# Substitutions in a minibinder against a DUF7768 domain-containing protein

The starting design is a helical minibinder of 80 residues that lays its second and third helices against a DUF7768 domain-containing protein. All structures and binding outcomes described here come from computation, and none has been measured.

Target sequence: MSRMKKLIYTAMSKKNFFQKWRIVKFVLENGQVPLNPFMLFDYFLVDSIDHDLVRNSNNAIIERCDELWTFGEIADGVKKEIEIAKKLNKPIKYFDISKLPEEIKEIQENKIIFEGD

Starting binder sequence: SEEDEEDLEELLEIAEHPDDPRAAAELLGMGRIIAAGAPIDPGSTYLEDILEESRPQLGPRAQRGIEVVLRMRRRLRRRQ

Binder helix 2 runs across an aromatic surface made of target Phe17, Phe18, Trp21, Tyr43 and Phe44. Helix 3 shares part of that surface and reaches the target loop bearing Lys14, Lys15 and Asn16. The loop between these helices meets target Asp47, as does Arg73 of binder helix 4.

Each mutant is made from, and compared with, the best design so far, called the incumbent. Residues belong to the binder unless assigned to the target.

## Ile33→Val and Glu53→Asp

Ile33 in helix 2 rests on target Phe44. Glu53 in helix 3 lies along target Lys14 and Lys15, forms a salt bridge with the former and sits near the like-charged target Glu115. Shortening both is predicted to leave binding about the same, and the starting design remains the incumbent. Val33 still reaches target Phe44, while Asp53 keeps only target Lys15. The salt bridge may be worth little, or its loss may be offset by relief from the nearby negative charge.

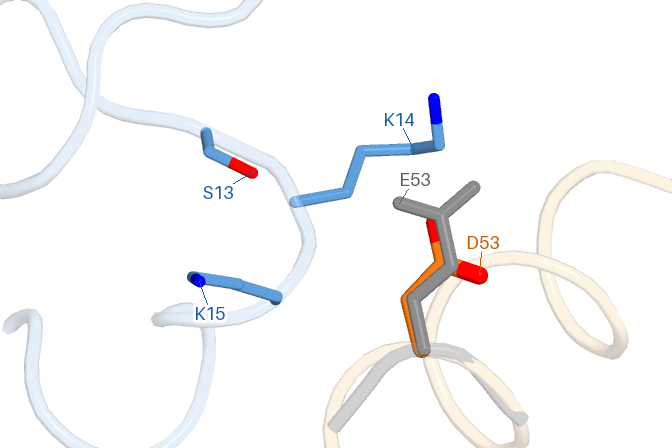
Glu53→Asp beside target Ser13, Lys14 and Lys15, with the old side chain in gray, the new one in orange and target residues in blue. Here and below, any dashes link polar atoms that lie close in one sampled model; the description keeps to bonds found in a majority of the models.

## Met30→Tyr and Gln57→Asn

Met30 in helix 2 touches target Phe17 and Tyr43, and Gln57 in helix 3 hydrogen-bonds to target Asn16. The mutant is predicted to bind more weakly and is set aside. Tyr30 retains only target Tyr43, and Asn57 bonds to the backbone of target Lys15 instead. Glu26 also loses target Phe17, and Tyr46 loses target Tyr43. A rigid ring may fit among these aromatics less well than flexible methionine, although either substitution could be responsible.

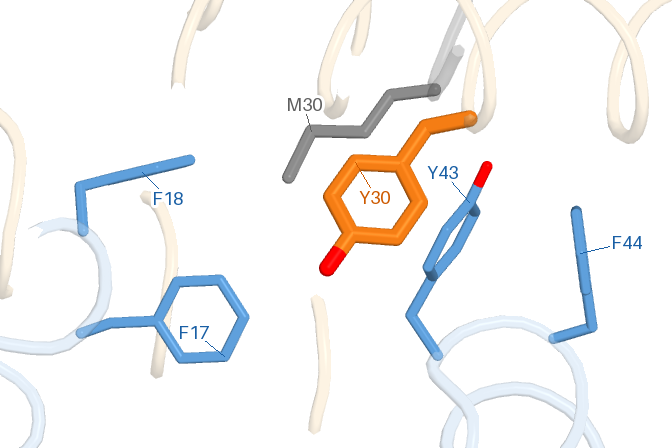
Met30→Tyr with target Phe17, Phe18, Tyr43 and Phe44.

## Ser44→Phe and Glu53→Leu

Ser44, in the binder loop, hydrogen-bonds to target Asp47, while Glu53 supplies the salt bridge to target Lys14. With both made hydrophobic, predicted binding is essentially unchanged, and the incumbent stands. The new phenylalanine spreads over target Asp47, Ser48 and Ile49, and Leu53 still lies along both target lysines. Added nonpolar contact, together with new backbone hydrogen bonds from Tyr46 and Leu47 to target Asp47, may compensate for the lost polar interactions.

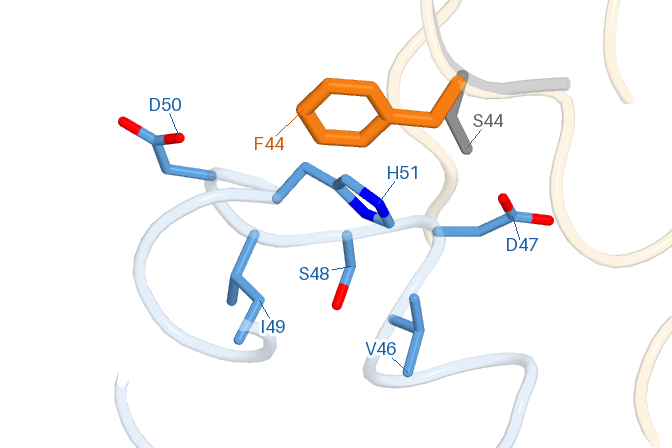
Ser44→Phe beside the target segment from Val46 to His51.

## Arg22→Gln

Arg22 in helix 2 leans against target Trp21. Glutamine makes no appreciable difference to predicted binding and is not adopted. It touches the same ring, which suggests that this contact does not need a positive charge.

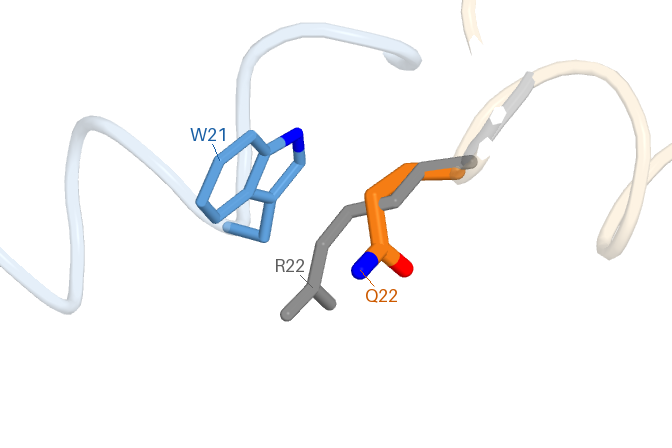
Arg22→Gln next to target Trp21.

## Ala23→Leu and Asp49→Ala

Ala23 in helix 2 faces target Phe18, and Asp49 in helix 3 touches target Lys14. Together the substitutions are predicted to diminish binding, so neither is kept. Both positions retain their partners, but the surroundings shift: Met30 gains target Phe18, Glu26 loses target Phe17, Ser54 moves from target Lys15 to the backbone of target Lys14, and Gln57 loses its hydrogen bond. Leucine may crowd a space suited to alanine, though removing an acid beside a lysine could also contribute.

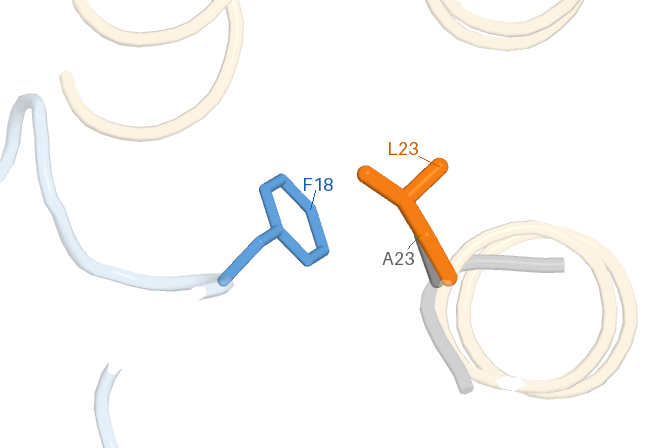
Ala23→Leu against target Phe18.

## Ser44→Gly

This substitution removes the Ser44 hydroxyl that bonds to target Asp47. The mutant is predicted to bind about as well as the incumbent, which is retained. Glycine makes only marginal contact, but Thr45 and Tyr46 gain backbone hydrogen bonds to target Asp47. The main chain appears able to stand in for the serine.

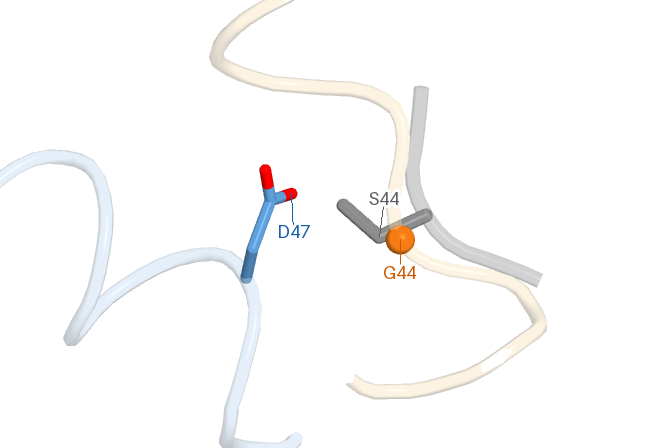
Ser44→Gly near target Asp47.

## Tyr46→Arg

Tyr46 in helix 3 contacts target Tyr43, Val46 and His51. Predicted binding holds steady with arginine, and the incumbent is unchanged. Arg46 keeps target Val46 and His51, loses target Tyr43 and brings a positive charge near target Lys14. Backbone hydrogen bonds from Arg46 and Leu47 to target Asp47 may balance those costs.

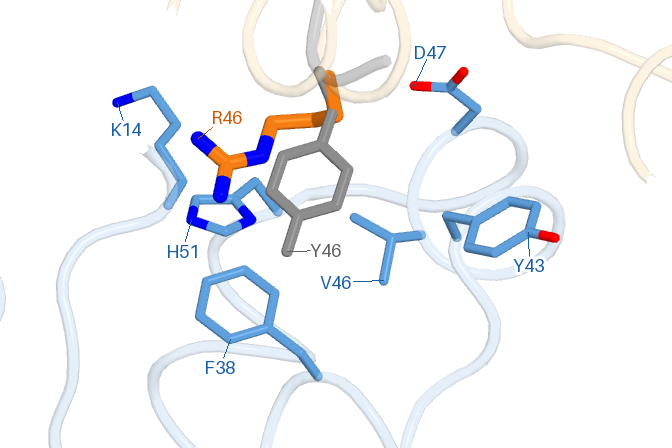
Tyr46→Arg among target Lys14, Phe38, Tyr43, Val46, Asp47 and His51.

## Leu27→Asn and Leu47→Met

Leu27 in helix 2 covers target Phe18, and Leu47 in helix 3 meets target Tyr43. This pair is predicted to diminish binding and is dropped. Asn27 scarcely reaches target Phe18, whereas Met47 holds target Tyr43 and adds target Asp47. Ser44 loses its hold on that aspartate, and Glu26 parts from target Phe17. Placing a polar amide against a phenyl ring is a plausible cost, but it is not tested alone.

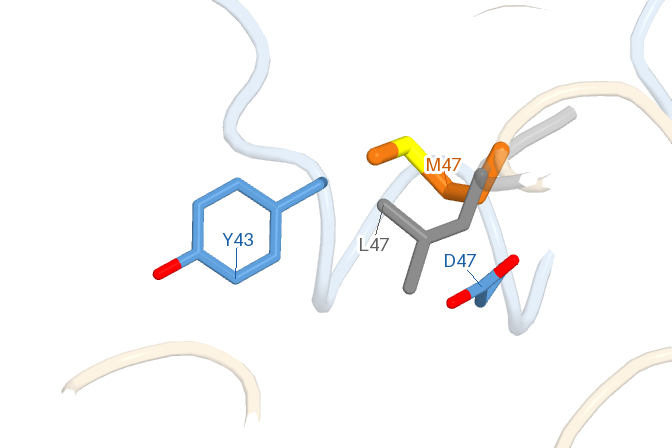
Leu47→Met with target Tyr43 and Asp47.

## Asp41→His

Asp41, in the binder loop, forms a backbone-to-backbone hydrogen bond with target Asp47. Histidine leaves predicted binding much as it was and is not carried forward. It preserves that bond and reaches target Ser48, Ile49 and Asp50, while Ser44 sits less snugly against target Asp47. Wider contact alone seems insufficient here.

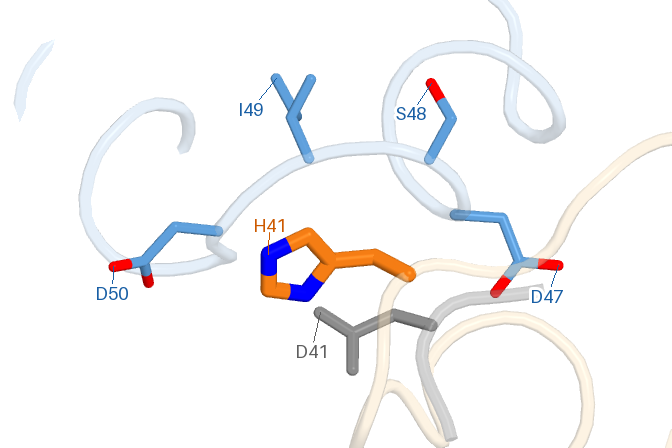
Asp41→His beside target Asp47, Ser48, Ile49 and Asp50.

## Asp41→Arg

The same aspartate, which holds target Asp47 through its backbone, now becomes arginine. The substitution is predicted to boost binding, and this mutant becomes the incumbent. Arg41 touches the same target residues as histidine did, and Tyr46 and Leu47 add backbone hydrogen bonds to target Asp47. Those bonds also appear in mutants with unchanged predicted binding, so charge is the likelier explanation. Arginine complements target Asp47 and Asp50 as largely neutral histidine would not, although no salt bridge is modelled.

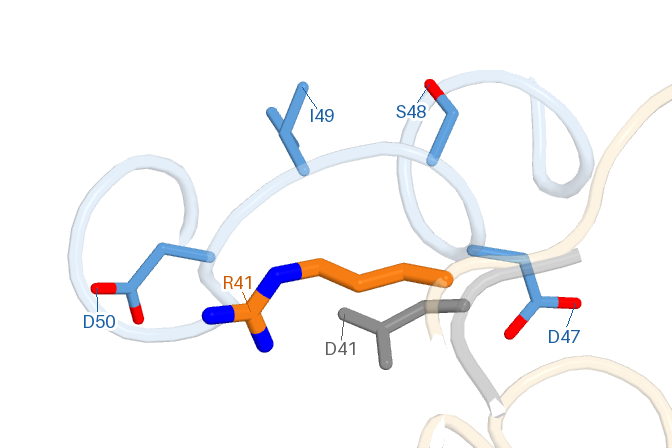
Asp41→Arg beside target Asp47, Ser48, Ile49 and Asp50.

## Gln57→Leu and Gly59→Pro

In the incumbent, Gln57 lies against target Lys15, and Gly59, in the loop after helix 3, has no consistent target contact. The mutant is predicted to bind more tightly, and both substitutions are carried forward with Arg41. Leu57 keeps the same partner, Pro59 stays clear of the target, and Leu47 loses its backbone bond to target Asp47. These contacts do not explain the gain. Leucine may suit the lysine's aliphatic stem, or proline may stiffen the loop.

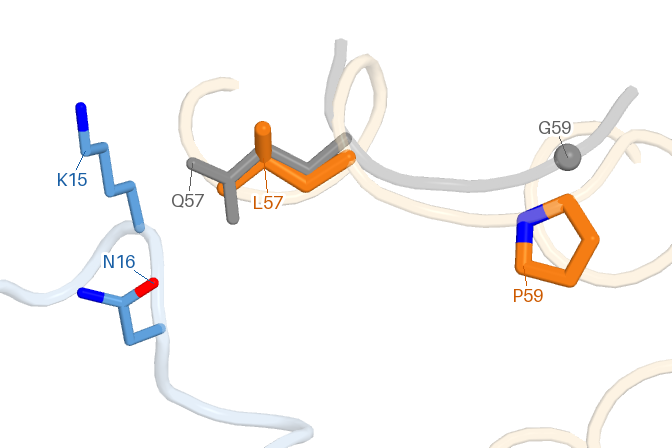
Gln57→Leu and Gly59→Pro near target Lys15 and Asn16.

## Leu47→Pro and Arg73→Leu

Leu47 now touches target Tyr43 and Phe44, and Arg73 forms a salt bridge with target Asp47. The two substitutions are predicted to diminish binding, and the incumbent stays. Pro47 exchanges target Tyr43 for target Asp47, while Leu73 gives up the salt bridge and meets target Phe44. Proline has no backbone NH to offer the aspartate, and leucine has no polar group, so either could be at fault.

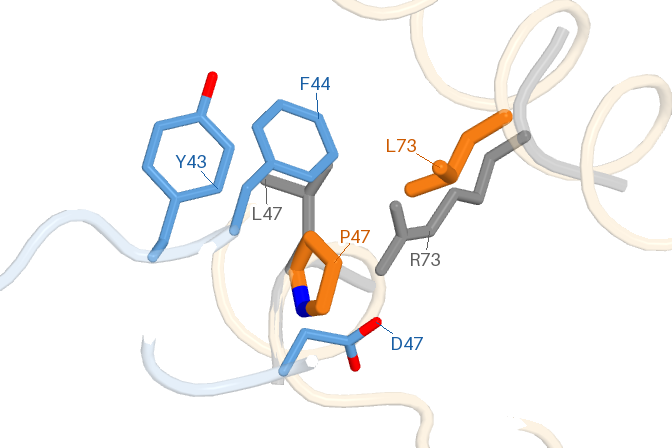
Leu47→Pro and Arg73→Leu with target Tyr43, Phe44 and Asp47.

## Tyr46→Met

Tyr46 touches target Lys14, Tyr43 and Val46, and its backbone bonds to target Asp47. Methionine has little effect on predicted binding and is not retained. It loses target Tyr43 but keeps the rest, and Thr45 and Leu47 add backbone bonds to the aspartate. As with arginine, a long side chain seems an adequate replacement for the ring.

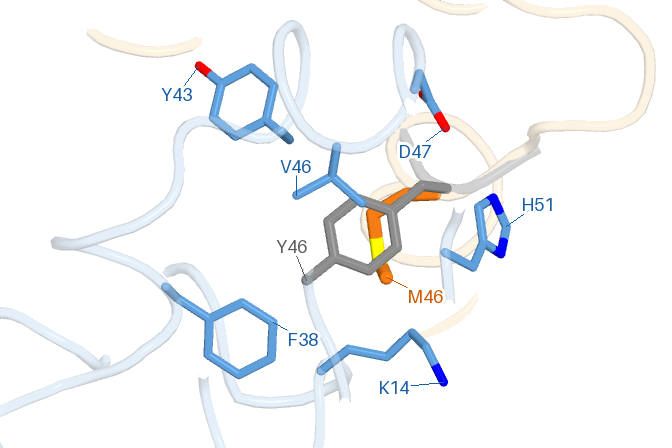
Tyr46→Met among target Lys14, Phe38, Tyr43, Val46, Asp47 and His51.

## Ile33→Val

Ile33, which rests on target Phe44, is here shortened on its own. Predicted binding is about the same, so isoleucine stays. Valine maintains the contact, implying that the extra carbon contributes little.

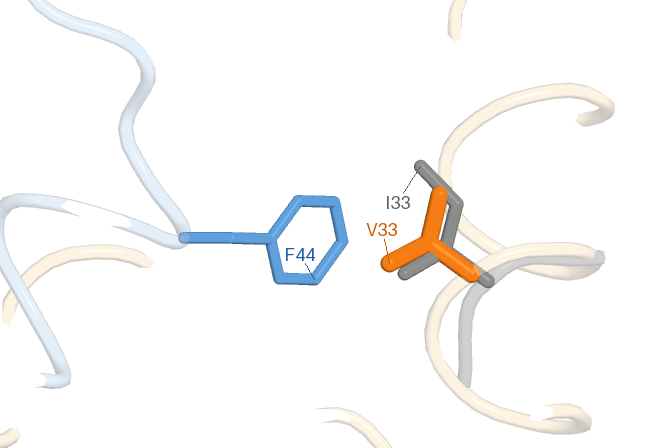
Ile33→Val against target Phe44.

## Ile34→Val and Arg73→Tyr

Ile34 in helix 2 also contacts target Phe44, and Arg73 is paired with target Asp47. This mutant is predicted to bind more tightly and takes over as the incumbent. Val34 keeps its partner, while Tyr73 lies against target Asp47 and hydrogen-bonds to it. Ala38 now reaches target Phe44, Ile40 reaches target Asp47, and Leu47 regains its backbone bond there. Glu48 is no longer near that like charge. The loop appears to seat more closely, but the gain cannot be assigned to either substitution alone.

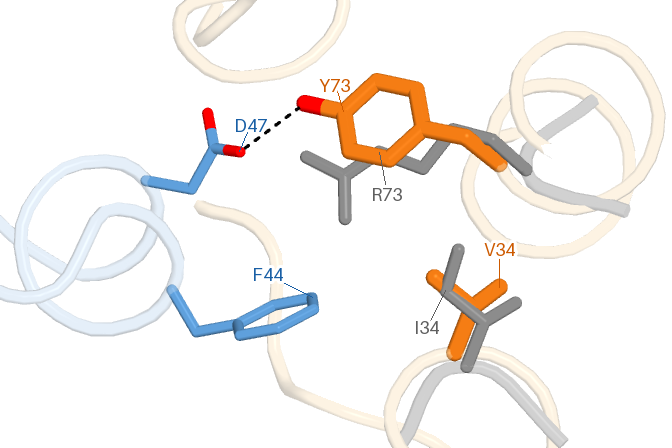
Arg73→Tyr and Ile34→Val with target Phe44 and Asp47.

## Ser44→Ile and Leu51→Phe

Ser44 hydrogen-bonds to target Asp47, and Leu51 in helix 3 contacts target Phe18. With both enlarged, the binder is predicted to bind far more weakly, and the incumbent remains. Ile44 touches the aspartate without bonding to it. Phe51 still meets target Phe18, but Glu26 and Met30 lose that ring, and Glu26 also loses target Phe17. Since position 44 earlier tolerated glycine and phenylalanine, the likelier cause is Phe51 displacing helix 2, though branched isoleucine could also strain the loop.

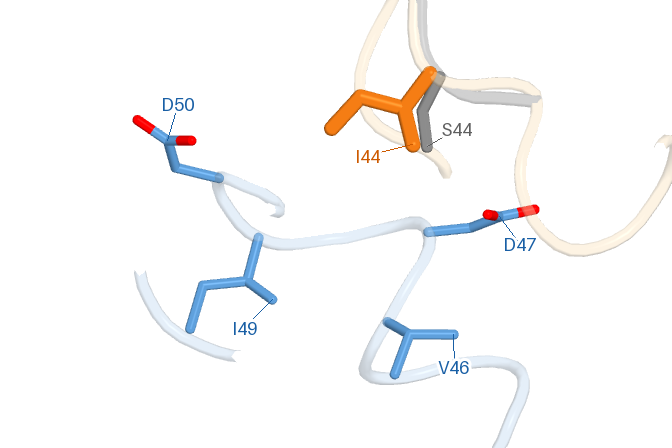
Ser44→Ile near target Val46, Asp47, Ile49 and Asp50.

## Glu53→Lys

Glu53 lies along target Lys14 and Lys15, close to target Glu115. Reversing its charge leaves predicted binding roughly level, and glutamate is kept. Lys53 touches only target Lys15, while Asp49 forms a salt bridge with target Lys14. The mixed charges nearby may explain why this position shows no clear preference.

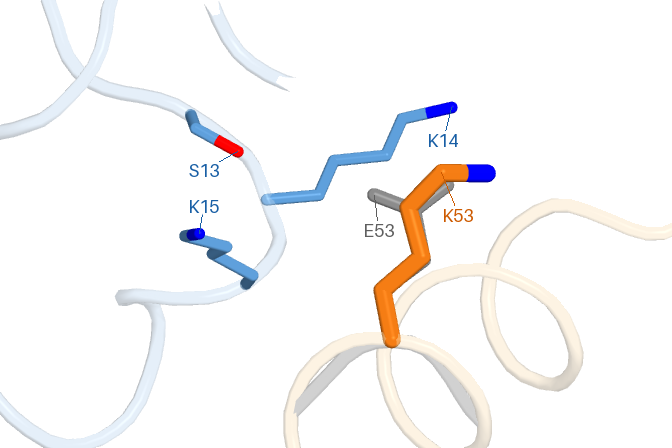
Glu53→Lys beside target Ser13, Lys14 and Lys15.

## The final design and what the target favors

The best design carries Ile34→Val, Asp41→Arg, Gln57→Leu, Gly59→Pro and Arg73→Tyr. It is predicted to bind far more tightly than the starting design, with a confidently modelled interface.

Final binder sequence: SEEDEEDLEELLEIAEHPDDPRAAAELLGMGRIVAAGAPIRPGSTYLEDILEESRPLLPPRAQRGIEVVLRMYRRLRRRQ

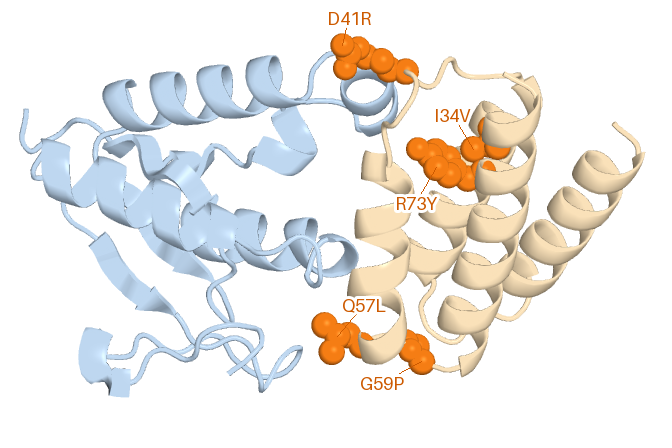
The final complex, with the target in pale blue, the binder in pale orange and the side chains that differ from the start as orange spheres.

The predictions favor preserving the close, largely aliphatic fit around target Phe17, Phe18 and Tyr43: small Ala23, flexible Met30, and Leu27, Leu47, Ile50, Leu51 and Leu58, with Glu26 bridging to target Lys20. Mutants with added bulk at 23, 30 or 51, a polar residue at 27 or proline at 47 are all predicted to bind more weakly, although each carries a second substitution. Branched aliphatic side chains at 33 and 34 suit target Phe44.

Around target Asp47, the predictions favor backbone hydrogen bonds, a long, positively charged side chain at 41, and Tyr73 in combination with Val34. Near target Lys15, they favor Leu57 together with Pro59. Positions 22, 46 and 53 tolerate the alternatives tried, and 44 accepts glycine, so these offer room for variation. The clearest thing to avoid is a change that pulls helix 2 away from target Phe17 and Phe18.